Tuning a minibinder against a grass pectinesterase inhibitor domain

The target is a pectinesterase inhibitor domain-containing protein from the grass family, Poaceae: MKLLQALCPLVFLLACSTSNASVLQDACKSFAAKHPETGYYAYCIKFFQADKGSGSADKRGLAAIAVKITGAAAKSTAQHIAALRASEKDTKRLAGLKDCSEVYSQAVDQTGVAAKGIASATPRGRADAVTALSAVEDAPGTCEQGFQDLGVPSPLASEDAEFRKEASIALSVTEAL

The starting design is a 73-residue minibinder: DDDDDLDAAIESLRKELAFLMEALAFLERIADDDDDDDDDDEDEDIRSILYRIPLKIDIIRLRIERLEEIKKQ

Computed backbone of the complex, before any changes:
């Protein structure tokens, strides 16, 4: 038993060091593996840089951090939509922006549900969080569909694309719990 | 023209709404009849669908309402 641990020379220390890759690195590798496009690992690492605690978090802490970052992004997007609504004069674009306000309000609420589920540290809480985050990931596509249905260009295409990736990270990390 | 486009969009959304409401009722009936299955093997996919369909329904209803408001102008 103890001999395997005692037989960890410099070569084993290097292997042990690689096997001690952070929870963050492992989570972002798993996320990138589900998205074969290049740059998804680097994007995931950069996403977590928004919170200083990411580098030392365990899996549950990392999931909570991802949900916090995603929730803040939903709120920021909702504020941007409110600013666009205040000055929009085209009736169809305004209707689309009002749809997106409701969509991102739901997303904010659902990130709150997810955070509570993660914090519960139970299999049911994890399942609830995954379900809520799946709804959060749906939000940007639902917003974009509203502009497409009205036949007008989306003023939120870039923000919706970014939010989808952020929600996907939060979902991926939470699914791994 | 624009009114024809709005009518087509509203009709398409009403069909989607009807489909989602029927799917929700069907899945809720199945979940109620199979409570034993939840004890043996909880199906996260079915639970996720039952949760997400009402959220989509809420958005589609609001979208229909907003398109109808545009028509009244």
């Amino acid at each position: 038993m103890k001999l395997l641990q005692a037989l960890c020379p410099l070569v084993f220390l290097l292997a042990c060091s690689t096997s001690n890759a952070s929870v963050l690195q492992d989570a972002c590798k798993s996320f990138a593996a589900k998205h074969p496009e290049t740059g998804y690992y680097a994007y995931c690492i950069k996403f977590f840089q928004a919170d200083k605690g990411s580098g030392s978090a365990d899996k549950r802490g990392l999931a909570a951090i991802a949900v916090k970052i995603t929730g803040a992004a939903a709120k920021s997007t909702a504020q941007h939509i409110a600013a666009l609504r205040a000055s929009e004069k085209d009736t169809k674009r305004l209707a689309g922006l009002k749809d997106c306000s409701e969509v991102y309000s739901q997303a904010v609420d659902q990130t709150g549900v997810a955070a509570k589920g993660i914090a519960s540290a139970t299999p049911r809480g994890r399942a609830d969080a995954v379900t809520a985050l799946s709804a959060v990931e749906d939000a940007p596509g639902t917003c974009e569909q509203g502009f497409q249905d009205l036949g007008v260009p989306s003023p939120l295409a870039s923000e919706d694309a970014e939010f989808r990736k952020e929600a996907s990270i939060a979902l991926s990390v939470t699914e791994a719990l | 023209d624009d009114d024809d486009d709005l009518d087509a969009a509203i009709e398409s959304l009403r069909k989607e709404l009807a489909f989602l409401m029927e799917a929700l009722a069907f899945l809720e009936r199945i979940a109620d009849d199979d409570d034993d299955d939840d004890d043996d093997d909880e199906d996260e996919d079915i639970r996720s669908i039952l949760y997400r369909i009402p959220l989509k329904i809420d958005i589609i209803r609001l979208r229909i309402e907003r398109l109808e408001e545009i028509k009244k102008q």

The site is a helical face of the target. One end carries R126, A127, V130 and T131, the middle holds Q106, Q110, A135 and D138, and the other end has the acidic D99, E102 and D149 near T91, K98 and L150. The binder meets it mainly with its second helix. All structures and outcomes here come from computer predictions of the interface, not from measurements. Each design is compared with the incumbent, the best so far.

The first design swaps R63L and Q73M. Binder R63 forms salt bridges with target D99 and D149 and hydrogen bonds to the backbone of T142, while Q73, at the tail, has no regular partner. The variant is predicted to bind far less strongly. It has no reliable placement on the target. Leucine offers neither charge nor hydrogen bonds, making R63L the likelier cause.

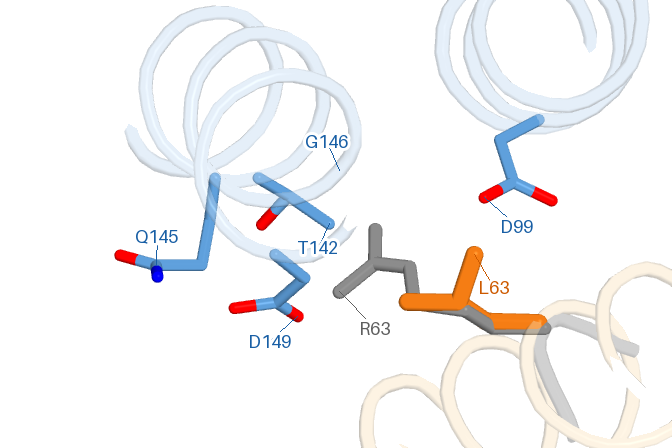
R63L laid onto the incumbent's pose near target D99, T142 and D149, with the old side chain gray, the new one orange and target residues blue. Only one of the repeated predictions is pictured each time, with dashes for its possible hydrogen bonds; the text goes by what most predictions agree on, which may be fewer bonds.

Next come E42D, S48Q and R63Y. Binder E42 makes no consistent contact, S48 grazes target T131 and S134, and R63 bridges D99 and D149. Predicted affinity falls sharply, again without a dependable pose. Tyrosine can hydrogen bond but cannot balance those acids, a plausible explanation that the accompanying swaps leave unproven.

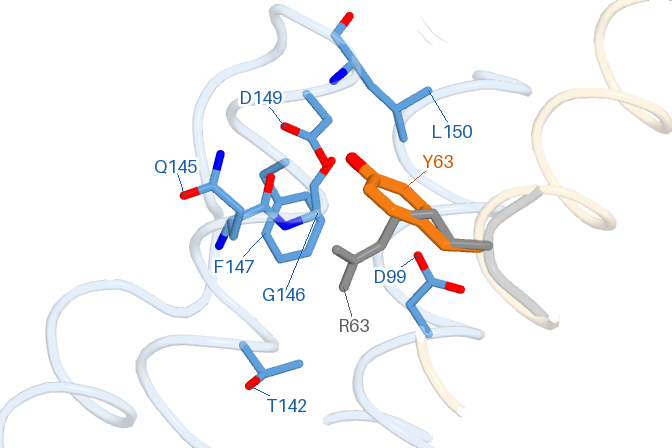
R63Y laid onto the incumbent's pose among target D99, T142, G146 and D149.

R47H and S48A change neighbors on the second helix. Binder R47 pairs with target D128 but also lies against the like-charged R124, and S48 brushes T131 and S134. Following these swaps, the target is expected to be bound worse than by the incumbent. H47 rests on T131 and A48 just reaches it. Losing the D128 salt bridge may matter, but so may losing the serine hydroxyl.

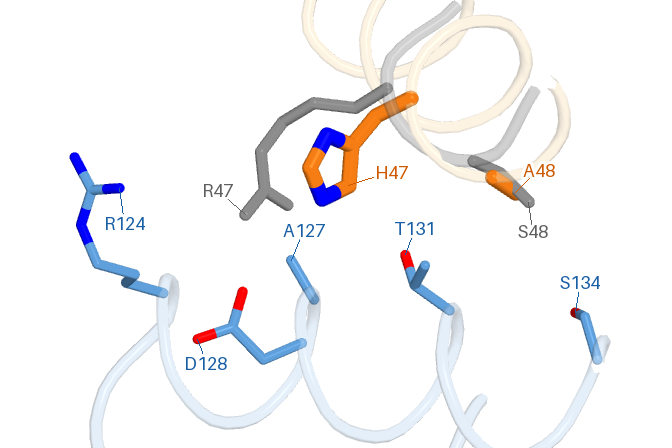
R47H and S48A near target R124, D128, T131 and S134.

Another design combines R47L with R52H. Binder R47 pairs with target D128, while R52 lies over S134 and A135 and pairs with D138. This variant is predicted to bind less strongly. Its position is uncertain, so no new contacts can be described. Removing both positive charges from an already acidic binder may weaken its attraction to these aspartates.

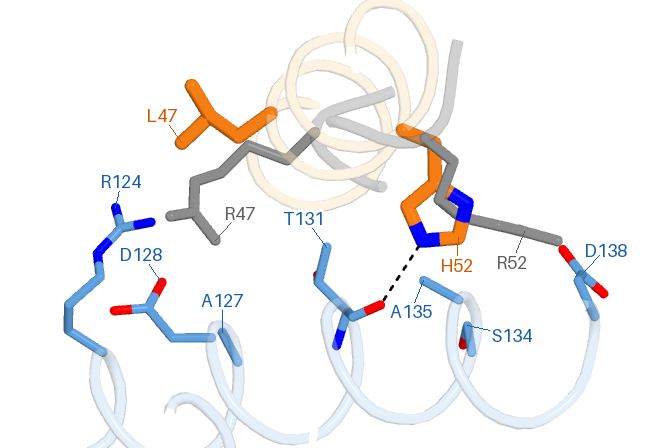
R52H and R47L near target R124, D128, A135 and D138.

E44Q and K56Q each replace a charge with a neutral amide. Binder E44 has a salt bridge with target R126, and K56 has no settled partner. Predicted affinity improves, making this the incumbent. Q44 sits against A127 and hydrogen bonds to T131, and Q56 hydrogen bonds to T142. Glutamine seems to suit these threonine-bearing patches, although the credit cannot be divided. The gain comes despite the loss of both the R126 pairing and R47's bridge to D128, so neither looks essential.

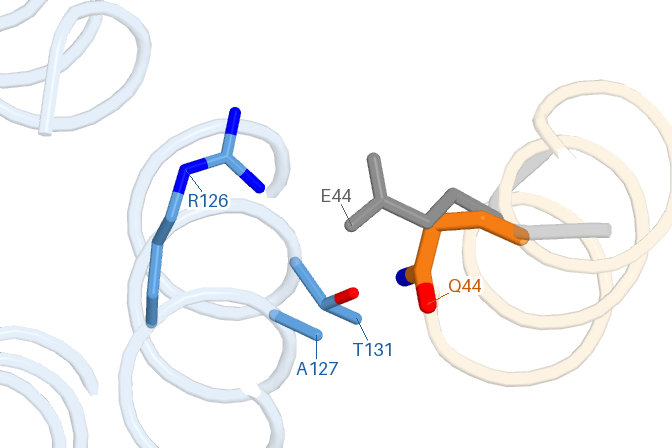
E44Q beside target R126, A127 and T131.

L55F enlarges a binder side chain that only skims target Q106 and A135. Following this swap, the target is expected to be bound about as well as before, and the incumbent stays. F55 leans on V103 and Q106, and R52 nestles closer to D138, but I59 loses contact with E102. The ring may simply trade one contact for another.

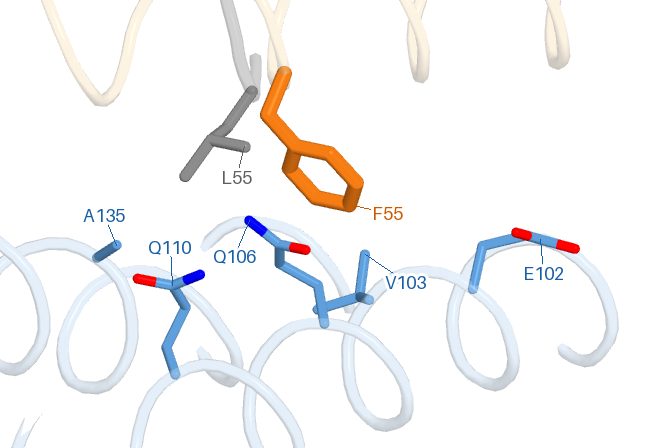
L55F near target E102, V103, Q106 and A135.

R66E reverses the charge of a binder residue that lies along target K98 and forms a salt bridge with D99. The variant is expected to bind far less strongly, and the prediction cannot place it with confidence. This swap comes alone, so the effect belongs to position 66. Glutamate likely turns attraction to D99 into repulsion, for which the nearby K98 does not compensate.

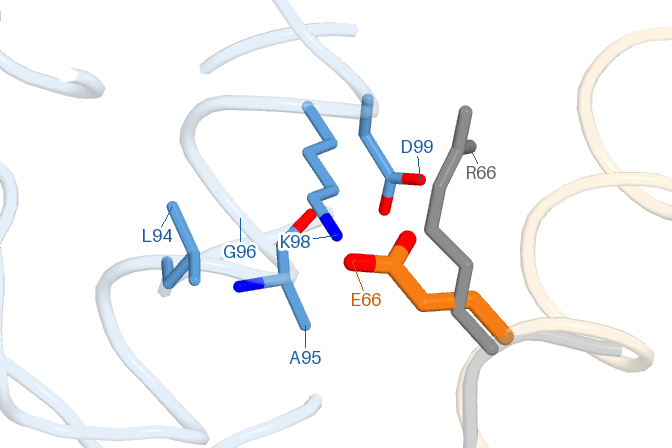
R66E laid onto the incumbent's pose beside target K98 and D99.

L62K changes a binder leucine that rests against target E102. Predicted affinity rises, and this becomes the incumbent. K62 keeps the contact and adds a salt bridge to E102. Elsewhere, R52 settles against D138 and I59 leaves T142. Lysine probably works because its hydrocarbon stem stands in for leucine while its charged tip complements the glutamate.

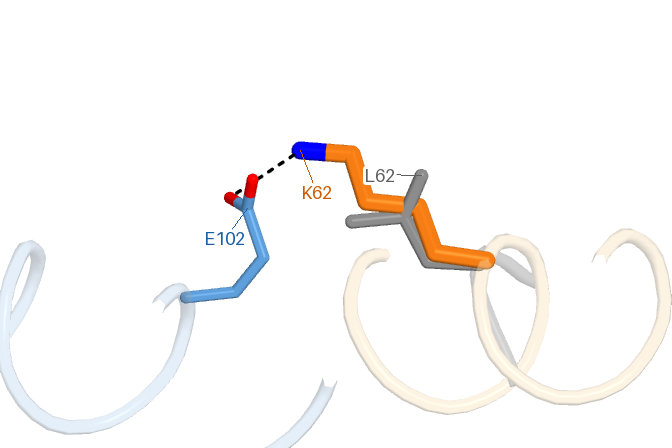
L62K beside target E102.

R52H, I59V and L67W arrive together. Binder R52 pairs with target D138, I59 touches E102, V103 and Q106, and L67 meets L150. Following these swaps, modelled binding is about level with the incumbent, which stays. H52 shifts to T131 and hydrogen bonds to its backbone, while V59 retains only V103. W67 spreads over G146, D149 and L150 and hydrogen bonds to D99. The larger ring may offset losses elsewhere. In this company at least, the D138 salt bridge is dispensable.

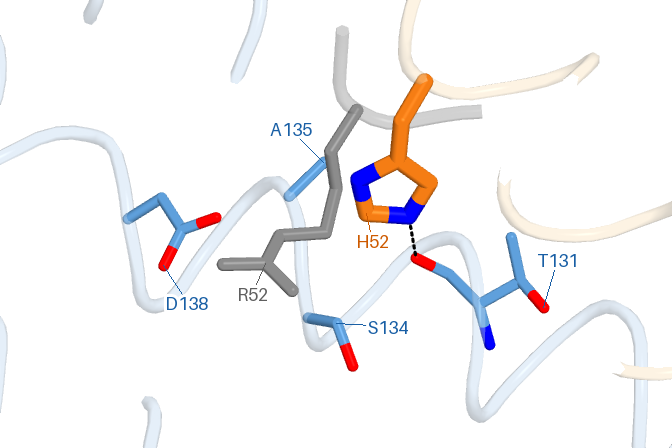
R52H near target T131, S134, A135 and D138.

The next design carries R47A, Y51H and R63Q. Binder R47 now merely sits near target R124. Y51 hydrogen bonds to Q110 and covers T131 and A135, and R63 bridges D99 and D149. The variant is predicted to bind far less strongly, with no trustworthy pose. Glutamine is polar but uncharged, so the result fits a need for positive charge at 63, though the other swaps may contribute.

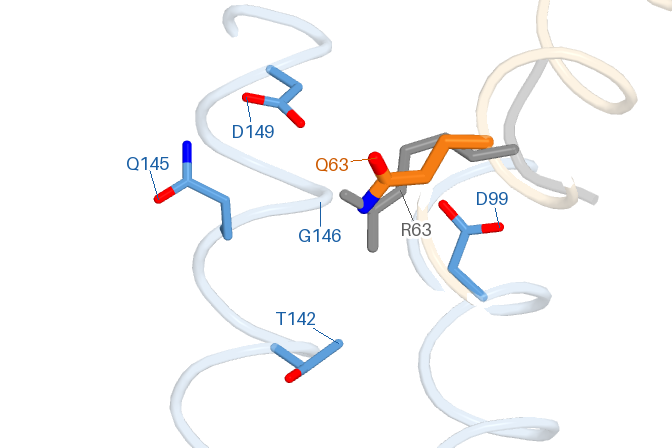
R63Q laid onto the incumbent's pose near target D99, T142 and D149.

L55E, D58E and R66K follow. Binder L55 lightly touches target Q106 and A135, D58 hydrogen bonds to Q106, and R66 pairs with D99. Predicted affinity drops steeply, and the binder's placement is unresolved. Lysine preserves the charge at 66 but lacks arginine's broad hydrogen-bonding tip, while E55 brings an acid into a largely uncharged patch. Either could hurt, as could the longer side chain at 58.

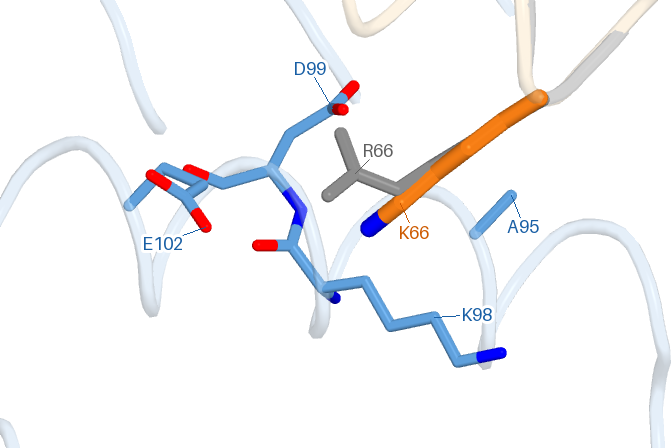
R66K laid onto the incumbent's pose near target K98, D99 and E102.

D2E lengthens an acid at the binder's N terminus. D2 paired with target K92 in the starting design but has no lasting contact in the incumbent. Following the swap, the target is expected to be bound about equally well, so nothing is carried forward. E2 only grazes K92. R47 regains its bridge to D128 and I59 returns to T142, apparently to little effect.

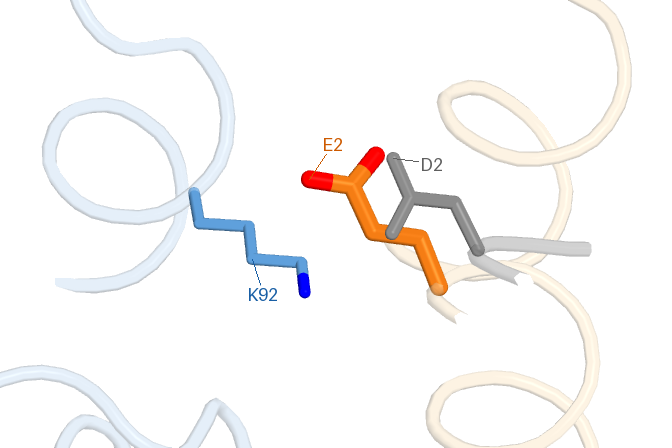
D2E near target K92.

L13E and I70T each replace a hydrophobic side chain. Binder L13, on the first helix, brushes target D149, and I70 rests on T91. This variant is expected to bind far less strongly. E13 puts a negative charge close to D149, and T70 only skims T91 and A95. Further along, Q44, Y51 and R52 lose some packing, though L55 gains contacts. Repulsion and a looser helix end are both plausible causes.

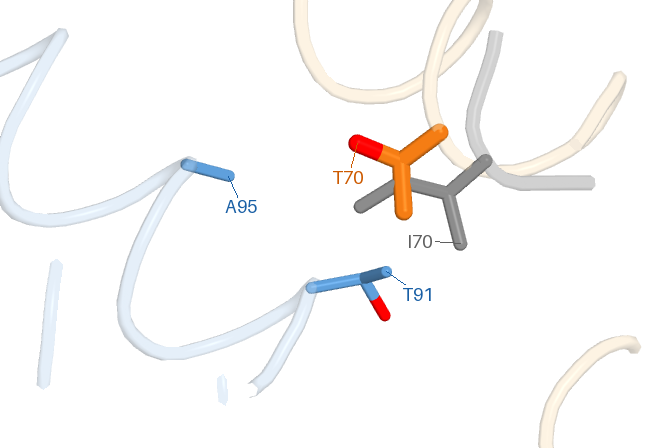
I70T near target T91 and A95.

A9V, S12M and L55F add bulk on both helices. Binder A9 just reaches target D149, S12 has no regular contact, and L55 skims Q106 and A135. Predicted affinity improves, and all three swaps enter the incumbent. V9 and M12 both press against D149, while F55 lies across Q106, Q110 and A135. Y51 also picks up A132, though Q44 loses its hydrogen bond to T131. Since L55F alone was neutral before L62K, the first helix's added packing may explain the gain, but the ring also sits differently here.

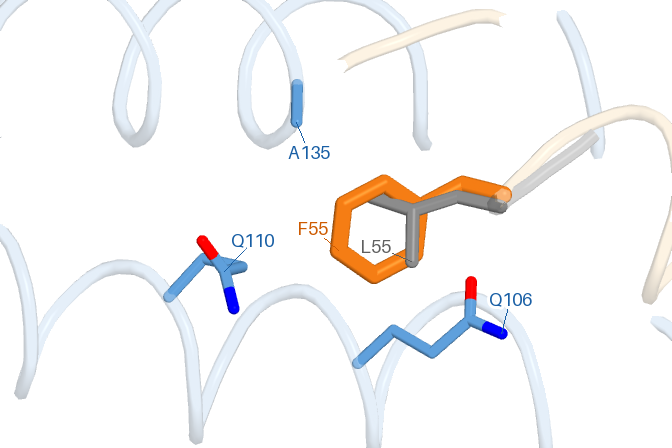
L55F against target Q106, Q110 and A135.

S48K is then paired with R63Q. Binder S48 grazes target V130, T131 and S134, and R63 still bridges D99 and D149 and bonds to the T142 backbone. Following these swaps, the target is expected to be bound far worse than by the incumbent. No convincing pose emerges. Lysine may crowd position 48, but the stronger clue is that every design lacking R63 has fared similarly, whatever its other swaps.

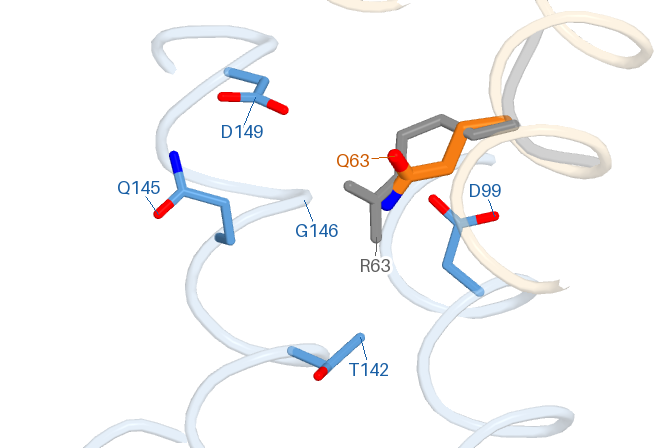
R63Q laid onto the incumbent's pose among target D99, T142, G146 and D149.

E16R, F19A and Y51V make up another design. Binder E16 and F19 have no steady partners, whereas Y51 hydrogen bonds to target Q110 and covers T131, A132 and A135. The variant is predicted to bind about as strongly, and the incumbent stays. V51 touches only T131 and A19 remains off the interface, but R16 forms a salt bridge with D149, and Q44 and S48 hydrogen bond to T131. These gains may make up for the missing ring.

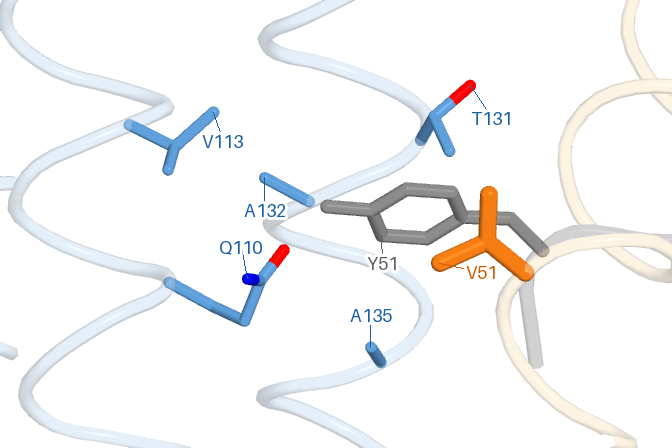
Y51V near target Q110, T131, A132 and A135.

The best design overall carries A9V, S12M, E44Q, L55F, K56Q and L62K. It is predicted to bind far better than the start, with a confidently modelled interface: DDDDDLDAVIEMLRKELAFLMEALAFLERIADDDDDDDDDDEDQDIRSILYRIPFQIDIIRKRIERLEEIKKQ

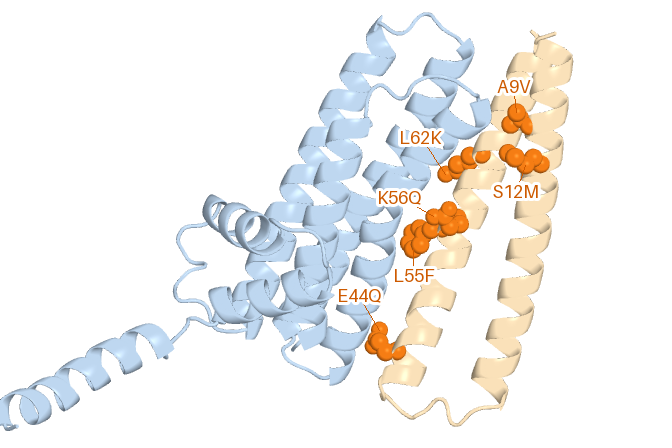
The final complex, with the target pale blue, the binder pale orange and the side chains that differ from the start as orange spheres.

Above all, the predictions favor positive charge facing the target's acidic patch: binder R63 between D99 and D149, R66 against D99 and K62 against E102. The swaps R66E and L62K were tested alone, while the case for R63 rests on a consistent pattern across combined swaps. Around this core, the predictions favor glutamines at 44 and 56 near the target's threonines, and hydrophobic bulk at 9, 12 and 55, each set supported as a group.

Binder Y51, R52 and I59 cover the middle of the site, and L67 meets target L150, but all can change alongside other swaps with little predicted cost. Positions 13 and 70 seem best left hydrophobic. The predictions warn most against replacing R63 or turning an acid toward the target's D99 or D149.